The target was a bacterial protein annotated as calpastatin: MPSLSALDRFSTAQAPQVADVLAELKRGRKLSHWMWYFFPQLRGLGVSSTAQFYGIESLDEAIAYLDHDVLGPRLRECVALMNTHRNKTAEQILGSVDAMKFRSSLTLFAKASGDEAVFIEALDRYFSGQPDPRTLDLLR

The starting binder was a nanobody, numbered sequentially here rather than by an antibody scheme: QVQLQESGGGLVQAGGSLRLSCAASGSLSSRYLMGWYRQAPGKQREFVAISDTTSINSAGSVKGRFTISRDNAKNTVYLQMNSLEPEDTAVYYCNVETNGIEYWGQGTQVTVSA

In silico complex, binder last:
């Protein structure tokens, strides 16, 4: 299993911003820059050092993320808040680039959880049930 | 606006060790990323290891052999490379990302002979 210290990069980045991020998600309008560490995606999809640093290394790390006492419940809460918006697209909430990161993140964590309902609902709601093919290819 | 000073490369036999260092100066944010990439001849540049002020991440291919560490007071990152193999031969580049901008060092050659 990945070390809990490796996952600390996420909890450390999240801690000062949690209240603001939850408020933005409840409102349905992302206003600040936090996508990398609240909705992480698989490493290899981005090229920047930020993308590498916050990239999830493997399916095993994604499973460990979901099992983490703080990170797992927080991700589920954030996705559940996204699922409350009936009349907005992911692009309207997050912006076009971050909507694609959201799709990639949902794809990864749906796979890591064995298709847990909160992630599948978000894929259905925002992406017509279609996972991110680049994420699936990297996981093969 | 950011300058990088790399050192520590060279020639080493397989199984040996090297320690790279990179010191950053200039306009650094309170939280910035600093780390290492490498490029072998004929290959694309690849991620090796990177840290912020408290946490690290590293490529699976080097876990257990390479250790990144950081001296925040000196804005310096180190890469301790142990159990070196000929496939580790590459130019190693220091990278800093601060204020959304990436800065690259000139690179230092690491050569691992059989």

The site centred on the target's helical Ser49, Thr50, Gln52, Phe53 and Tyr54, flanked by Arg9 on another helix and by Arg43, Ser48 and Glu57 in loops. The nanobody's CDR3 offered hydrogen bonds, while CDR1, CDR2 and the framework supplied most of the packing. Every structure and outcome here came from computation, with nothing measured in an assay. Each step altered the incumbent, the best design so far, and was judged against it.

## Step 1: Position 51

Ser51→Glu, in CDR2, ranked lower and was dropped. Serine had only grazed the target's Phe53, and the variant could not be placed with confidence. Perhaps the longer, charged side chain disturbed the loop.

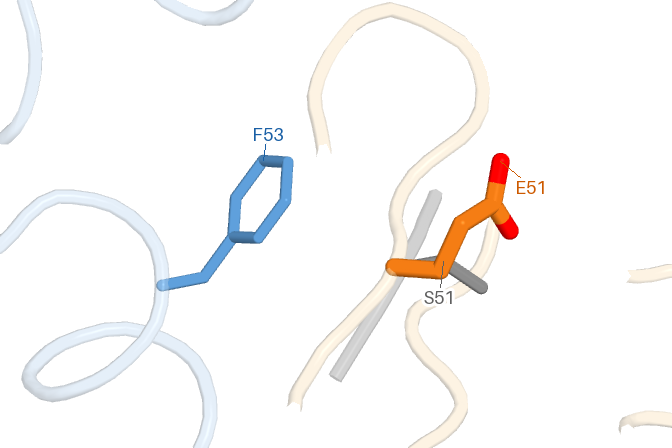
Ser51→Glu overlaid on the earlier pose near target Phe53, with the old side chain gray, the new one orange and the target's residues blue. Each close-up shows one of several predicted models, with close polar atoms joined by dashes; the text follows the consensus of the predictions, so the two can differ.

## Step 2: Position 102

Glu102→Gln, in CDR3, ranked higher and became the incumbent. Glutamate had hydrogen-bonded to both the side chain and backbone of the target's Ser49, whereas glutamine kept only the side-chain bond. Shedding a charge near the binder's acidic Glu97 may have outweighed that loss.

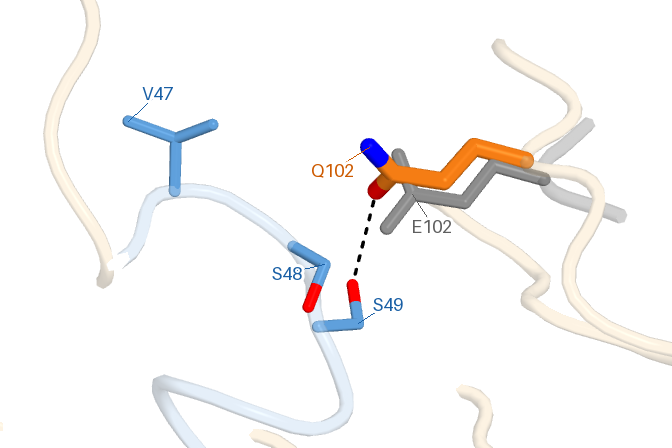
Glu102→Gln beside target Val47, Ser48 and Ser49.

## Step 3: Position 33

With Leu33→Gly, in CDR1, the design ranked far lower and was discarded. Leucine had rested against the target's Ser49, Thr50 and Phe53, and without it no reliable pose emerged. Glycine probably left a hollow in the middle of the interface.

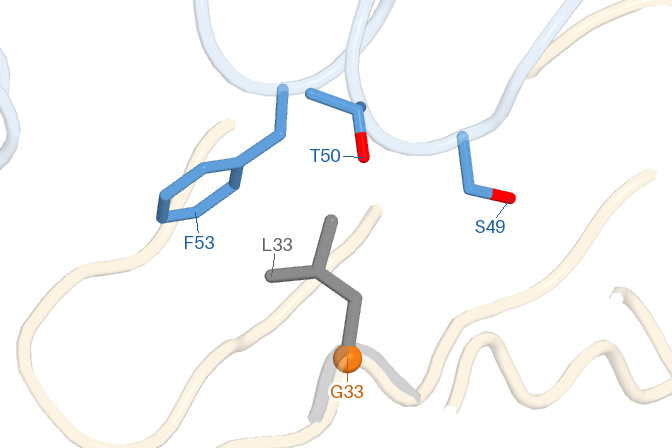
Leu33→Gly overlaid on the earlier pose, with target Ser49, Thr50 and Phe53.

## Step 4: Positions 50 and 56

Ile50→Met and Ile56→Val, both in CDR2, were together predicted to bind more tightly, and both were kept. Methionine lay against the target's Ser49 and Phe53, as isoleucine had. Valine brushed the target's Arg9 and Phe53 as before, and now Ala6 too. Flexible methionine may have fitted the aromatic ring better, but such similar contacts left the gain unexplained.

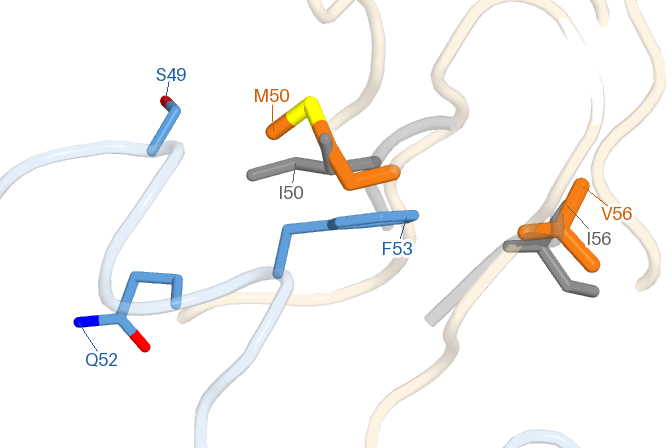
Ile50→Met and Ile56→Val, with target Ser49, Gln52 and Phe53.

## Step 5: Position 102

Gln102→Thr ranked lower, so glutamine stayed. The hydrogen bond to the target's Ser49 vanished, and the binder's Met50 also lost its packing there. Threonine, though polar, was probably too short to reach.

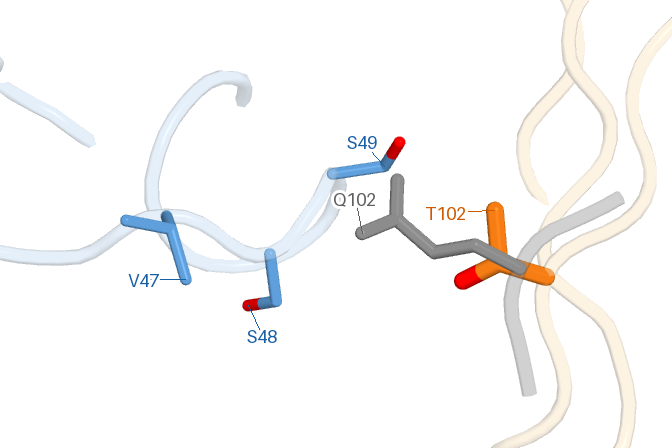
Gln102→Thr beside target Val47, Ser48 and Ser49.

## Step 6: Positions 53 and 57

The CDR2 pair Thr53→Ser and Asn57→Ala ranked higher and gave a new incumbent. Neither residue at binder position 53 had a lasting target contact. Alanine preserved asparagine's packing against the target's Arg9 and Phe53 but gave up a hydrogen bond to the Phe53 backbone. Meanwhile, the backbone of the binder's Ser58 gained a bond to the target's Arg43. Smaller side chains may have let the loop settle, though neither replacement was tested alone.

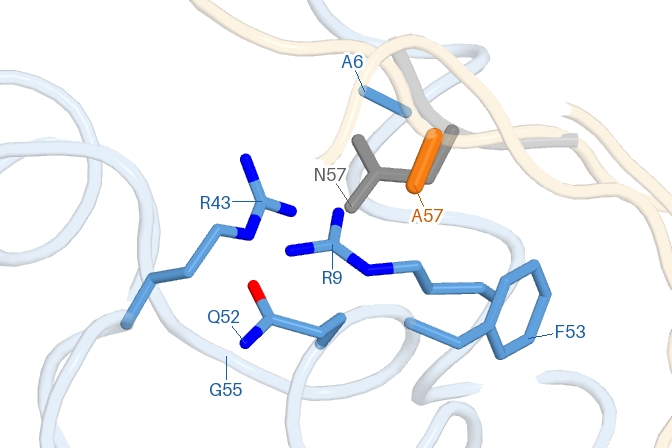
Asn57→Ala among target Arg9, Arg43, Gln52 and Phe53.

## Step 7: Positions 95 and 97

Asn95→Asp with Glu97→Gly, both in CDR3, was predicted to bind much more weakly and was rejected. Aspartate retained asparagine's hydrogen bond to the target's Ser49. Glutamate had packed against that serine and bonded to the backbones of target Ser49 and Thr50 and to the Thr50 side chain; glycine did none of this. That loss seemed the likelier cause, although aspartate's new charge could have contributed.

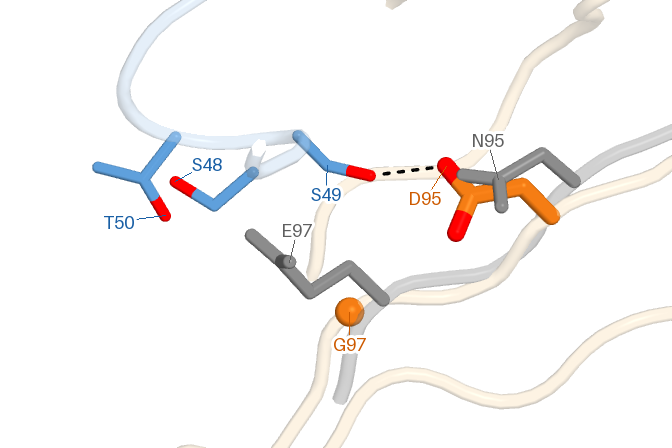
Asn95→Asp and Glu97→Gly, with target Ser48, Ser49 and Thr50.

## Step 8: Position 97

On its own, Glu97→Ile ranked far below the incumbent. Isoleucine still leaned on the target's Ser49 but could make none of glutamate's hydrogen bonds. The binder's Leu33 lost its packing on that serine, and its Tyr37 shifted its packing from target Gln52 to Ser49. Backbone NH groups at the start of a helix often welcome a carboxylate, which may explain why a hydrocarbon served so poorly.

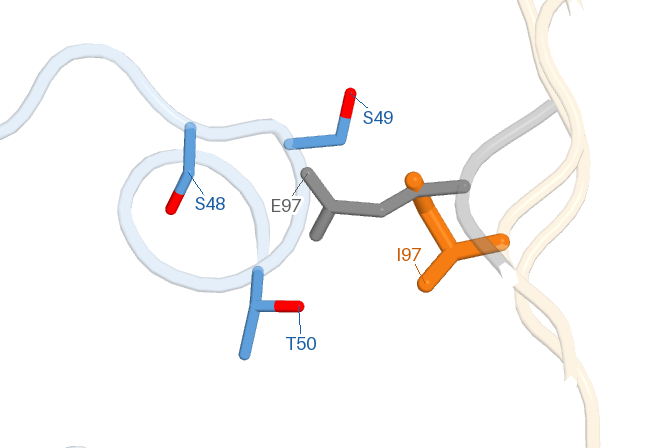
Glu97→Ile beside target Ser48, Ser49 and Thr50.

## Step 9: Positions 56 and 102

Val56→Ile with Gln102→Met ranked about level, and the incumbent stayed. Isoleucine made the same faint contacts as valine. Methionine exchanged glutamine's hydrogen bond to the target's Ser49 for packing against Ser48. Unless the two replacements offset each other, a long, neutral side chain mattered more at position 102 than that particular bond.

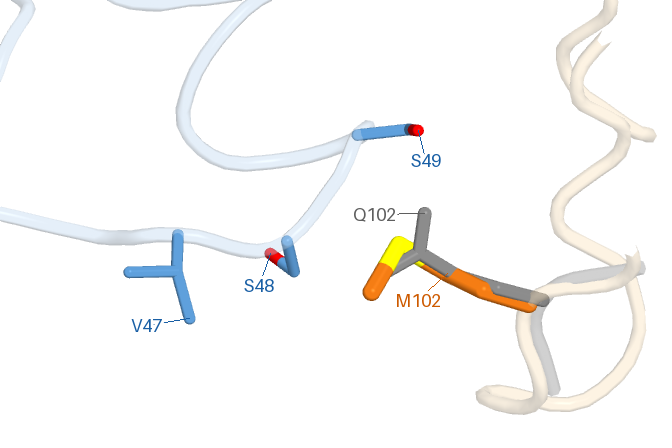
Gln102→Met beside target Val47, Ser48 and Ser49.

## Step 10: Positions 55 and 57

Ser55→Gly and Ala57→Pro, in CDR2, lowered the ranking and were set aside. Glycine lost serine's packing against the target's Arg9, and proline only skimmed Arg9 and Phe53, where alanine had packed. The binder's Val56 picked up Arg9, but two backbone hydrogen bonds disappeared: binder Ser58 to target Arg43, and binder Gly60 to target Glu57. Both replacements alter backbone flexibility, so either could have reshaped the loop.

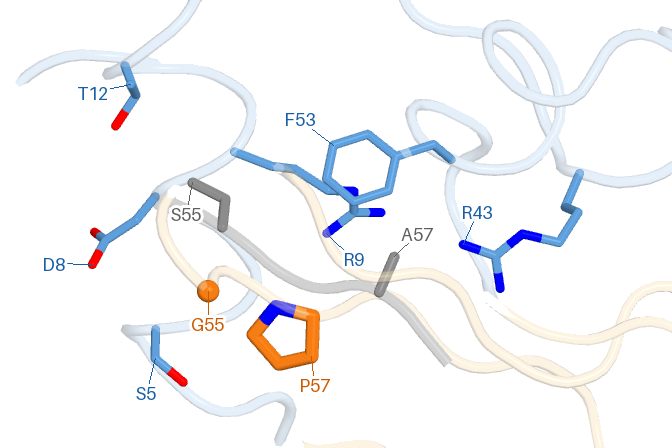
Ser55→Gly and Ala57→Pro, with target Ser5, Arg9, Arg43 and Phe53.

## Step 11: Positions 52 and 56

Weaker binding was predicted for Asp52→Glu with Val56→Ala, and this CDR2 pair was not kept. Glutamate maintained aspartate's packing against the target's Phe53 and added a hydrogen bond to its Tyr54, while alanine kept valine's light contacts. The contacts did not explain the decline; an extra hydrogen bond was no guarantee of improvement.

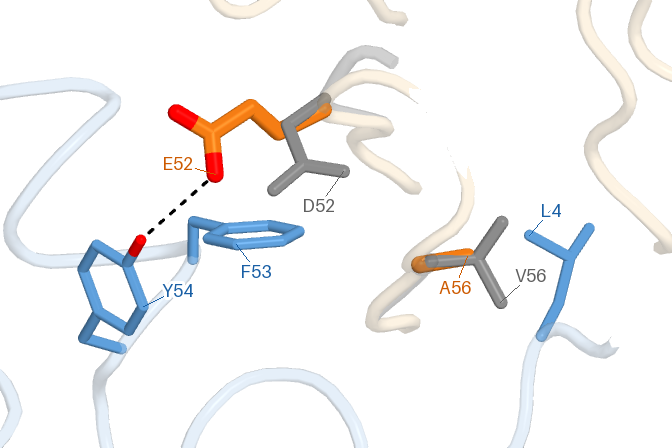
Asp52→Glu and Val56→Ala, with target Leu4, Phe53 and Tyr54.

## Step 12: Positions 50 and 97

Met50→His with Glu97→Val ranked far lower, leaving the incumbent in place. The variant had no trustworthy pose. Valine could not reproduce glutamate's bonds to the target's Ser49 and Thr50, and polar histidine may have suited Phe53 less than methionine did, but the effects could not be separated.

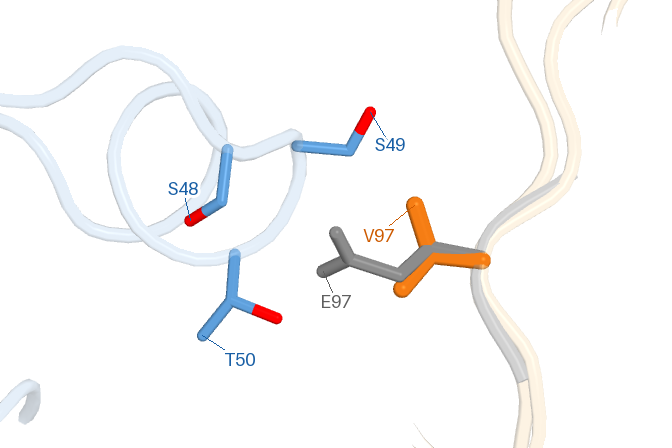
Glu97→Val overlaid on the earlier pose, with target Ser48, Ser49 and Thr50.

## Step 13: Position 51

Ser51→Trp ranked lower and was abandoned. For all its bulk, tryptophan touched the target's Phe53 as lightly as serine had, while the neighbouring binder Met50 lost its packing against target Ser49. The large ring may have crowded the loop.

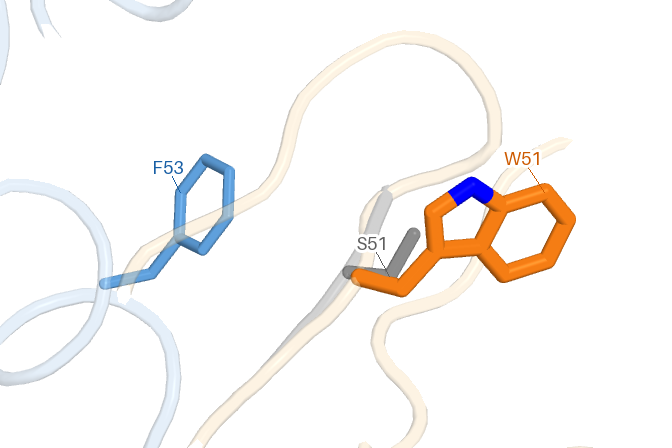
Ser51→Trp near target Phe53.

## Step 14: Positions 55 and 95

Combining Ser55→Asn with Asn95→Tyr sent the design far below the incumbent. Asparagine at 55 kept the target's Arg9 and added packing against Asp8 and a hydrogen bond to Thr12. Tyrosine kept the bond to the target's Ser49 and pressed against it too. However, the binder's Leu33, Tyr37 and Met50 lost their packing on target Thr50, Gln52 and Ser49, respectively. Tyrosine may have wedged the centre apart, though it was not tested alone.

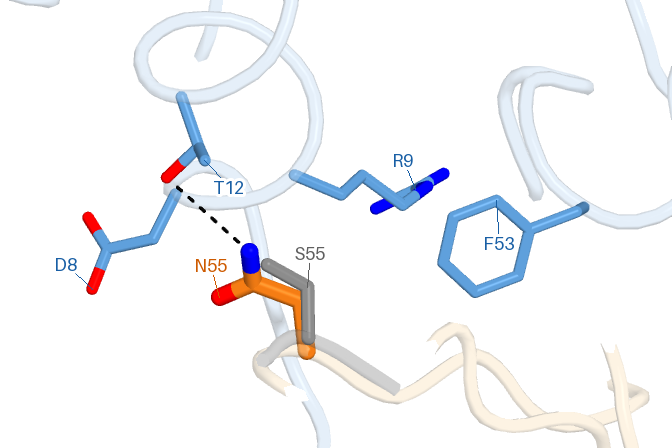
Ser55→Asn among target Asp8, Arg9, Thr12 and Phe53.

## Step 15: Positions 54 and 97

Thr54→His, in CDR2, with Glu97→Leu ranked far lower and was not carried forward. The modelled pose became too uncertain to read. Threonine had only glanced off the target's Thr12, so losing glutamate's bonds to target Ser49 and Thr50 was the more plausible cause.

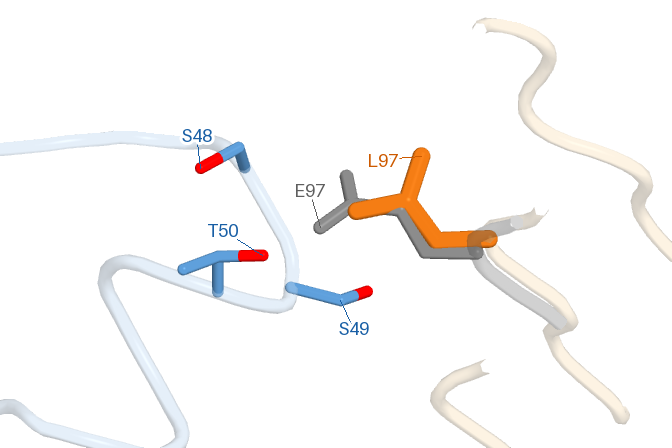
Glu97→Leu overlaid on the earlier pose, with target Ser48, Ser49 and Thr50.

## Step 16: Positions 55 and 97

For Ser55→Asn with Glu97→Arg, predicted binding was far weaker, and the incumbent held. The nanobody adopted a different pose, with arginine forming a salt bridge to the target's Asp67 and asparagine lying against its Leu139 instead of Arg9. Reversing the charge probably broke the anchor at target Ser49 and Thr50.

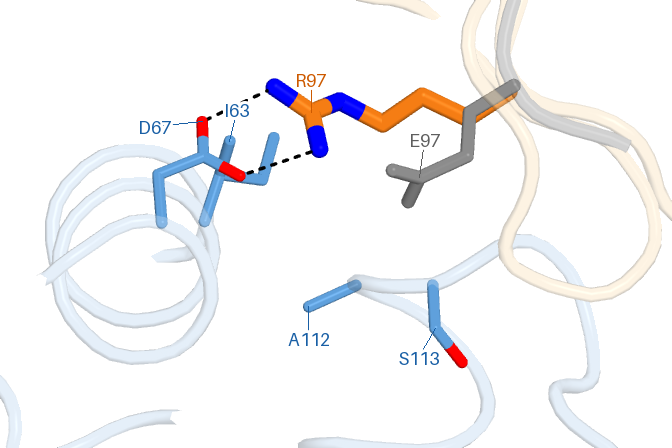
Glu97→Arg with the old binder overlaid on the new pose, near target Ile63, Asp67, Ala112 and Ser113.

## Step 17: Position 51

Ser51→Ala left the ranking essentially unchanged and was not adopted. Alanine, like serine, just grazed the target's Phe53. Alongside the glutamate and tryptophan results, this suggested that small size mattered here and the hydroxyl did not.

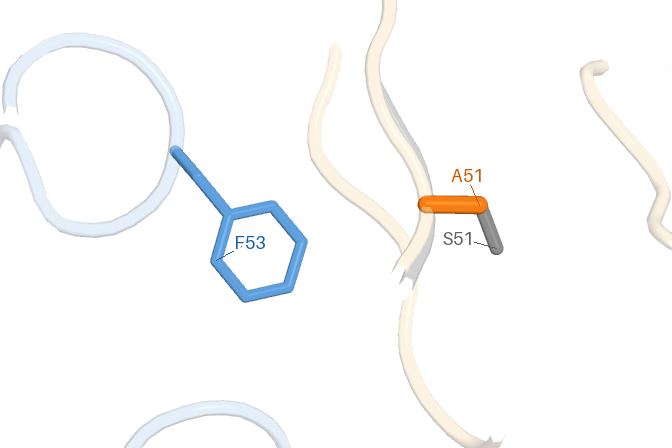
Ser51→Ala near target Phe53.

## The final design and the target's preferences

The best design came from step 6. It carried Ile50→Met, Thr53→Ser, Ile56→Val, Asn57→Ala and Glu102→Gln, ranked far above the start and had a confidently predicted interface.

Its sequence was: QVQLQESGGGLVQAGGSLRLSCAASGSLSSRYLMGWYRQAPGKQREFVAMSDSTSVASAGSVKGRFTISRDNAKNTVYLQMNSLEPEDTAVYYCNVETNGIQYWGQGTQVTVSA

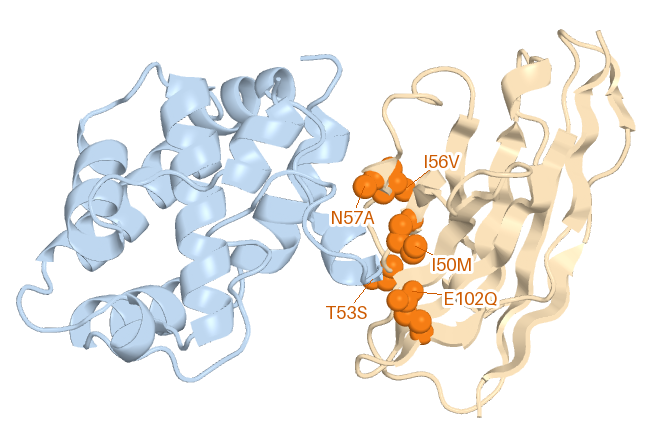
The final complex, with the target pale blue, the binder pale orange and side chains that differ from the start as orange spheres.

The predictions favored a polar grip on the target's Ser49 and Thr50. The binder's Glu97 bonded to both, supported at Ser49 by Tyr37, Asn95 and Gln102. Binder position 102 did best with a long, neutral side chain.

They also favored hydrophobic cover over the target's Ser49 and Phe53 from the binder's Leu33 and Met50, while its Phe47 lay against target Arg43 and Gln52. Small residues suited binder positions 51, 55 and 57, in a design whose backbone bonded to the target's Arg43 and Glu57.

The clearest things to avoid were replacing the binder's Glu97, stripping Leu33 to glycine, shortening Gln102 to threonine and putting a large residue at 51. Paired replacements also cautioned against tyrosine at 95, and against glycine at 55 with proline at 57.